# Mutating a minibinder against 4-carboxymuconolactone decarboxylase

The starting design is an 84-residue minibinder whose first three helices meet a largely helical surface of its target, 4-carboxymuconolactone decarboxylase. All structures here are modelled, and all effects on binding are predicted from them rather than measured.

Target sequence: MADHIDKNERFEQGMKTRRSVLGDAHVDRAQTMTSGFDQPFQQLITEAAWGTVWSGNHWTKRERSMVTIALLAALGQDEELAMHVRATANTGATEADIREALLHVAIYAGVPAANHAFKIAKLALASMKADSSPDNSGTNNSGDGEESWLGKSEQRG

Starting binder: DDDDDDDDDDRRRRADRRADRRAAEFILQLLEAYLGDPDTDPRTLERILRQNFSPPTLERLLEAAESRGNPAVARVLRRVLRAQ

This is the structural model for those sequences.
Amino acid sequence: MADHIDKNERFEQGMKTRRSVLGDAHVDRAQTMTSGFDQPFQQLITEAAWGTVWSGNHWTKRERSMVTIALLAALGQDEELAMHVRATANTGATEADIREALLHVAIYAGVPAANHAFKIAKLALASMKADSSPDNSGTNNSGDGEESWLGKSEQRG
Amino acid sequence: DDDDDDDDDDRRRRADRRADRRAAEFILQLLEAYLGDPDTDPRTLERILRQNFSPPTLERLLEAAESRGNPAVARVLRRVLRAQ
């Protein structure tokens, strides 16, 4: 184990939290793209965003997702918005939570920004449903019983 | 249970294909709406697609886009699939 005394505990907590929110596959890809040029920046946001802000105890990950989604939507950060909508599979925010966050964006940041963000959120949500379909060979909740994306062919009506 | 009822299996397969077609149609409409927005960058959409959809799903979407005659969406999907 690389559990050195010199390791920053906030960095380690930040990485654990980041993986719990964004998923291991996402974090692994991000790490392969990190170089010596941007490593200090990646360390900074791992410690601050993930190790401090996301690791706080007052809000749940679900609540933090809703705030993050609203901010990214208001700022027009499409790629990050899609990523955090998918992250709700890990944080526990529901489609209704996402909808309510975007409704707040409509009121406080403007209808055009919210309209755009709904398009991105719908696309990200659709991708999550496609991941749970049998066409990925990965088992969804019903094993091989679901053959479609929306499958309520998921056998349970 | 319907152990060997081929009629029931055929009904399920047809229902599944219809549901898949509707899901693909919905996604293609979202992609069209995104590309139709003059403030969007197709390369951002390509990254979103690569980061959020599996290659088998992207292949199905491409087939659907080509079947519908949606060349702008098909071009984006081809670029995403080639980069993989």

Binder helix 1 lays Ile27, Leu30, Leu31 and Tyr34 along the target stretch from His116 to Ala126. Helix 2 reaches the target's Asp78, Glu79 and Arg86, while helices 1 and 3 both touch its Trp149. Each round tests a mutation against the reference, the best design so far, beginning with this one.

## Round 1: Leu61His

Leu61, in binder helix 3, rests against target Trp149. What happens when histidine takes its place?

Result: Predicted binding is far weaker, and leucine stays. His61 makes no lasting target contact, the binder shifts, and its Ala23 leaves target Leu150. The more polar histidine is probably a poor substitute for a hydrophobic surface beside the tryptophan ring.

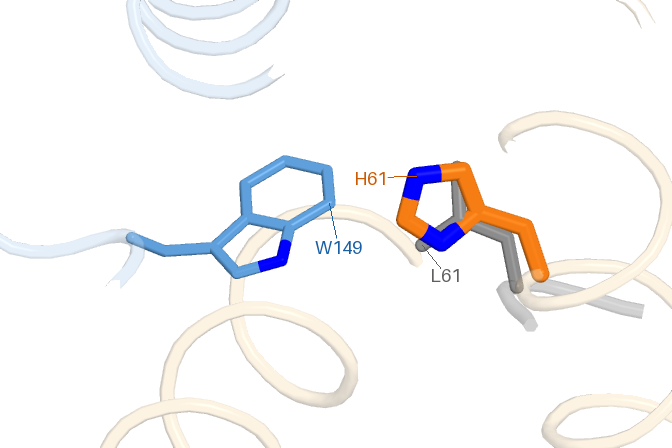
Leu61His beside target Trp149, with the old side chain in gray, the new one in orange and the target residue in blue. The close-ups each come from a single predicted structure, whose polar contacts are dashed; the text goes by what most predictions agree on, which may be fewer bonds.

## Round 2: Arg13Tyr

Arg13, in binder helix 1, has no consistent partner on the target. Does exchanging its charge for an aromatic ring matter?

Result: Predicted affinity hardly moves, so the reference stands. Tyr13 finds no partner either, which suggests that this position lies outside the interface.

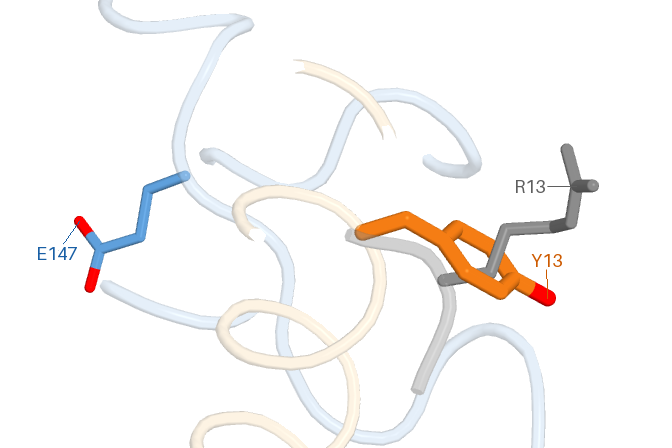
Arg13Tyr, shown with target Glu147.

## Round 3: Gln51Leu

In binder helix 2, Gln51 touches target Glu79 and hydrogen-bonds to it. How does leucine compare?

Result: The variant comes out behind in the prediction and is dropped. Leu51 keeps no regular contact with the target, the pose changes, and binder Ala23 loses target Leu150. A likely cause is that leucine cannot donate a hydrogen bond to the carboxylate.

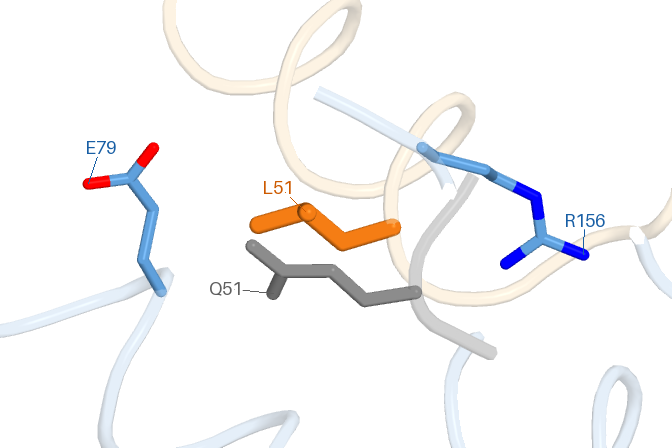
Gln51Leu with target Glu79 and Arg156.

## Round 4: Leu30Phe

Leu30, in binder helix 1, sits against target Lys122 and Leu123. What does a larger, aromatic side chain do here?

Result: Predicted affinity decreases sharply, and the reference is kept. The variant cannot be placed reliably on the target, so its contacts are unknown. The rigid ring may be too bulky for the space between the helices.

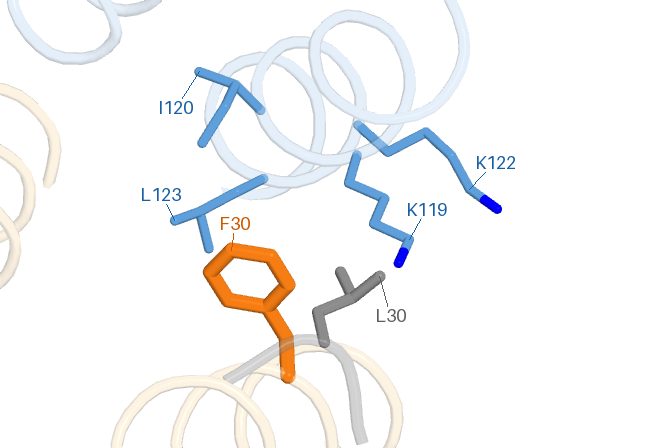
Leu30Phe with target Lys119, Ile120, Lys122 and Leu123.

## Round 5: Asn52Lys

Asn52, in binder helix 2, touches and hydrogen-bonds to target Arg86, and also makes backbone hydrogen bonds with Arg86 and Ser127. How does lysine fare?

Result: This design is predicted to bind far worse, so asparagine remains. No dependable pose emerges to explain the loss, although a long, positive side chain would plausibly crowd and repel target Arg86.

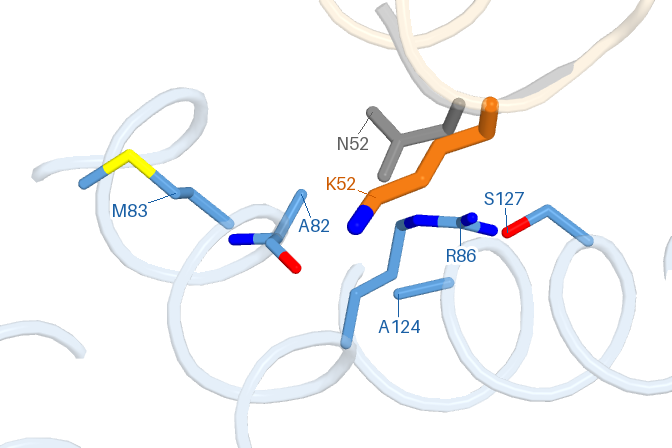
Asn52Lys laid onto the earlier design's pose, with target Ala82, Met83, Arg86, Ala124 and Ser127.

## Round 6: Tyr34Phe

Tyr34, in binder helix 1, hydrogen-bonds to target Asp78 and leans on His116 and Ile120. What follows from removing its hydroxyl?

Result: The two designs come out about level in the prediction, and tyrosine is retained. In a shifted pose, Phe34 meets target Lys119, Ile120 and Leu123, while binder Ala33 loses Lys119. The new packing may offset the missing hydrogen bond.

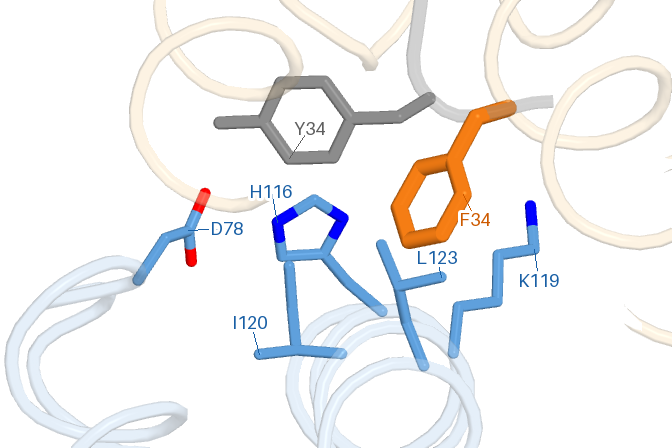
Tyr34Phe with target Asp78, His116, Lys119, Ile120 and Leu123.

## Round 7: Leu30Ile

Binder Leu30 contacts target Lys122 and Leu123 from helix 1. What if it becomes isoleucine, which is the same size but branches closer to the backbone?

Result: Predicted affinity increases, and this design becomes the reference. The binder moves, and Ile30 touches target Lys119 as well as Lys122 and Leu123. Lysines offer hydrocarbon stems for packing, and isoleucine seems to fit against them without phenylalanine's bulk.

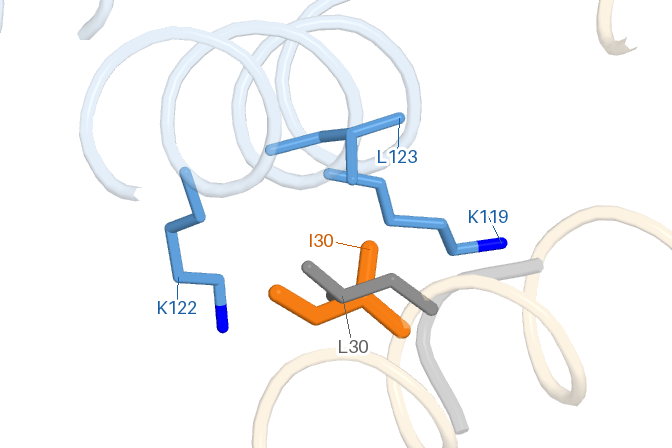
Leu30Ile with target Lys119, Lys122 and Leu123.

## Round 8: Asp20Leu

In the new reference, Asp20 of binder helix 1 lies against target Trp149. What is the effect of a hydrophobic leucine there?

Result: Predicted binding is weaker, and the mutation is set aside. Leu20 holds no stable target contact in the altered pose, though binder Asp37 gains a salt bridge to target Lys119. Position 20 may be exposed enough to water to prefer a charged side chain.

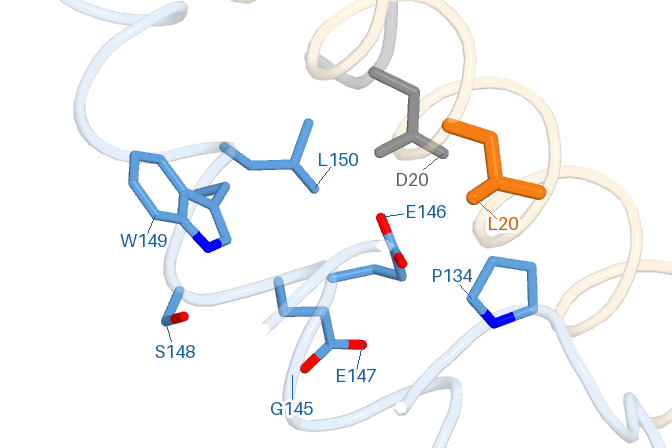
Asp20Leu with target residues including Ser148, Trp149 and Leu150.

## Round 9: Gln51Met

Gln51 of binder helix 2 still touches and hydrogen-bonds to target Glu79. How does flexible, nonpolar methionine perform?

Result: The variant is predicted to bind worse, leaving the reference unchanged. As the pose shifts, Met51 meets target Arg29, binder Asp37 forms a salt bridge with target Lys119, and binder Ile48 reaches target Ala82. Both leucine and methionine give up the bond to Glu79, suggesting that polarity matters here.

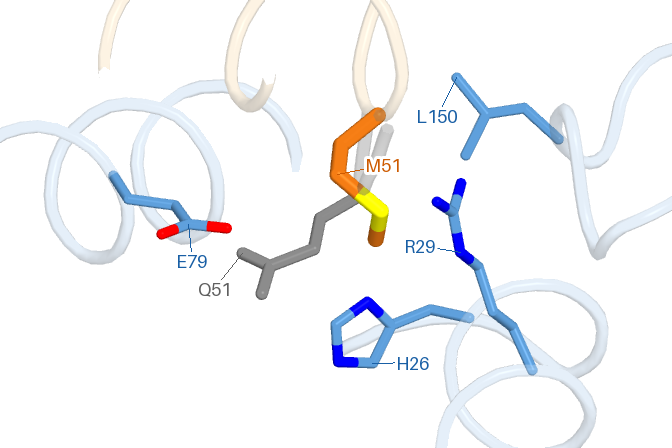
Gln51Met with target His26, Arg29, Glu79 and Leu150.

## Round 10: Thr57Val

Thr57, in binder helix 3, touches target Trp149. What happens when valine replaces its hydroxyl with a methyl group?

Result: Predicted binding is about the same, and threonine stays. The binder repositions, with Val57 against target Ala130. Binder Asn52 loses a hydrogen bond to target Arg86 but gains a backbone one to Ser127, so the changes may cancel.

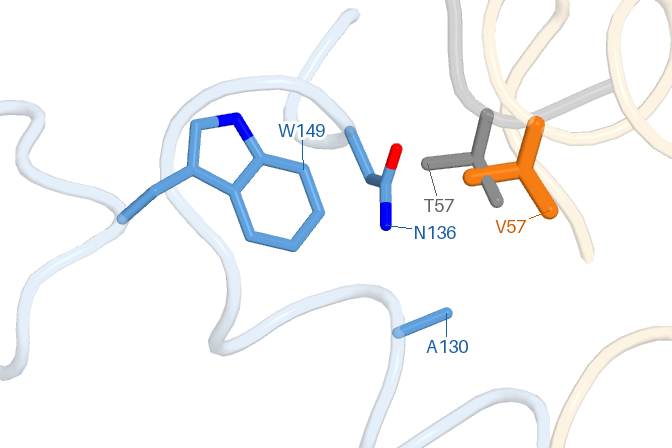
Thr57Val with target Ala130, Asn136 and Trp149.

## Round 11: Asp20Val

Binder Asp20 rests on target Trp149 from helix 1. How does the compact, branched valine compare?

Result: Predicted affinity decreases, so aspartate is kept. In a changed pose, Val20 touches target Leu150 and binder Asp37 forms a salt bridge with target Lys119. As with leucine, losing a well-hydrated charge may be the cost, and valine is also a poor helix former.

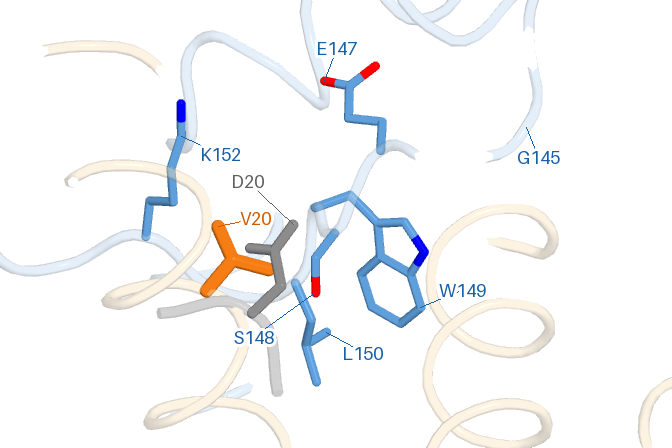
Asp20Val with target residues including Trp149, Leu150 and Lys152.

## Round 12: Asp37Glu

Asp37, in the loop after binder helix 1, only grazes target His116 in the reference. What does lengthening it by one methylene group do?

Result: The variant comes out ahead in the prediction and becomes the reference, carrying Ile30 with it. Glu37 packs against target His116 and Lys119, making a hydrogen bond to the first and a salt bridge to the second. The pose adjusts, bringing binder Asp16 to target Lys152 and costing binder Asn52 a hydrogen bond to target Arg86. The extra reach probably lets the carboxylate engage the histidine and lysine together.

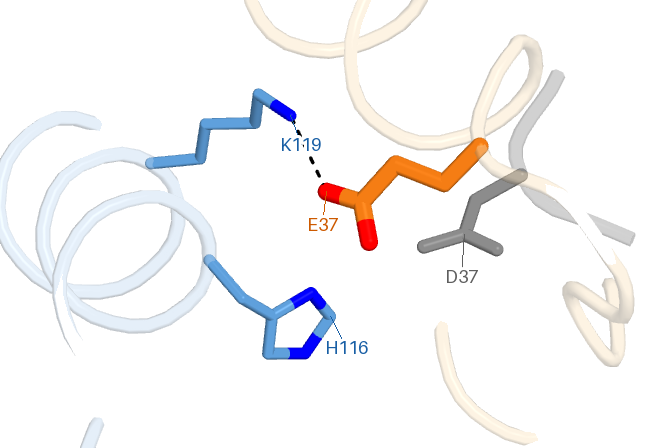
Asp37Glu with target His116 and Lys119.

## Round 13: Asp20Arg

Asp20, in binder helix 1, remains against target Trp149. What does reversing its charge bring?

Result: Predicted affinity is essentially unchanged, and the reference holds. Arg20 forms a salt bridge with target Asp135 in a shifted pose, while binder Asp16 and Arg60 lose target Lys152 and Trp149, respectively. Either charge appears acceptable here, consistent with a partly exposed site.

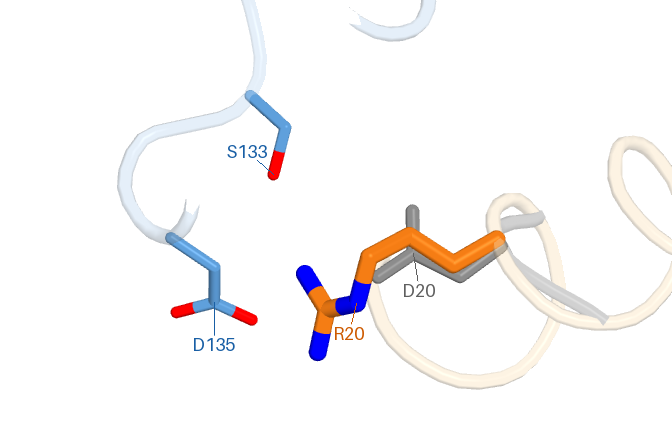
Asp20Arg with target Ser133 and Asp135, the old binder laid onto the new pose.

## Round 14: Pro56Lys

Pro56, in binder helix 3, makes no persistent target contact. Does a flexible, positive lysine change anything?

Result: The variant is predicted to bind about equally well and is not adopted. Lys56 also lacks a regular partner, which probably explains the tie. Elsewhere, binder Asn52 gains a backbone hydrogen bond to target Ser127, and binder Asp16 leaves target Lys152.

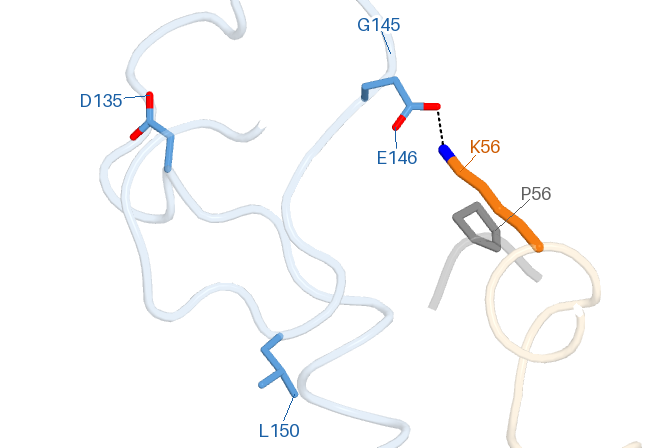
Pro56Lys with target Asp135, Gly145, Glu146 and Leu150.

## Round 15: Asp1Ser

Asp1, in the loop at the binder's amino terminus, has no settled contact with the target. How does a small, neutral serine fare?

Result: Neither design leads in the prediction, so the reference stays. The pose moves and binder Arg60 loses target Trp149, but Ser1 remains unengaged, apparently too distant to contribute.

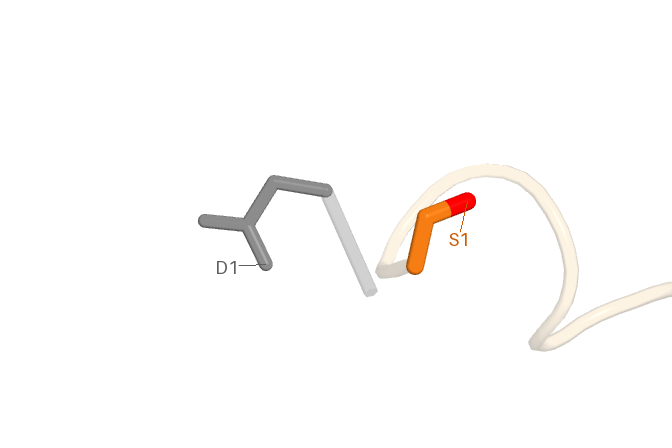
Asp1Ser, with the old binder laid onto the new pose and no target residue near enough to draw.

## The best design and what the target favors

The best design is the reference from round 12, Leu30Ile/Asp37Glu. Its predicted binding is far stronger than that of the starting design, and its interface is modelled with confidence.

Final binder: DDDDDDDDDDRRRRADRRADRRAAEFILQILEAYLGEPDTDPRTLERILRQNFSPPTLERLLEAAESRGNPAVARVLRRVLRAQ

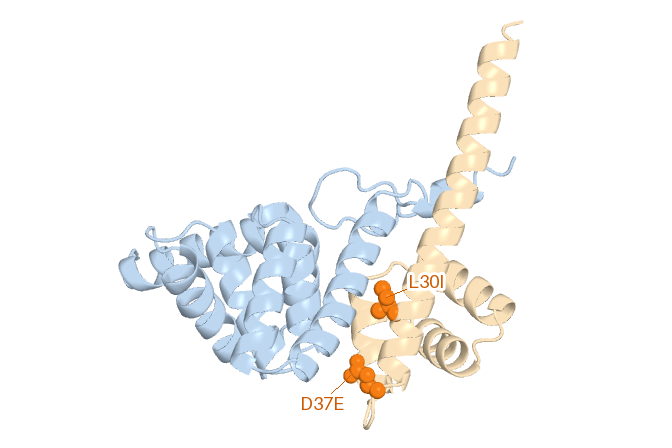
The final complex, with the target in pale blue, the binder in pale orange, and binder Ile30 and Glu37 as orange spheres.

The predictions favor a closely fitted hydrophobic face on binder helix 1, where Phe26, Ile27, Ile30, Leu31, Ala33 and Tyr34 cover the target from His116 to Ala126. Isoleucine is the best side chain tried at position 30, and either tyrosine or phenylalanine serves at 34. Position 37 favors an acid long enough to reach both target His116 and Lys119.

On binder helix 2, Arg47 pairs with target Glu79, Ile48 packs beside it, and Asn52 meets target Arg86. Glutamine is preferred to the nonpolar residues tried at 51, although it is not among the final model's contacts. Target Trp149 is held by binder Asp20, Ala24, Ile27, Thr57 and Arg60. Leucine is strongly preferred to histidine at 61, even though its initial contact with that tryptophan is also absent from the final model.

The predictions argue most strongly against phenylalanine at binder position 30, lysine at 52 and histidine at 61, and also against nonpolar replacements at 20 and 51. The mutations tried outside the interface, at 1, 13 and 56, offer no predicted gain.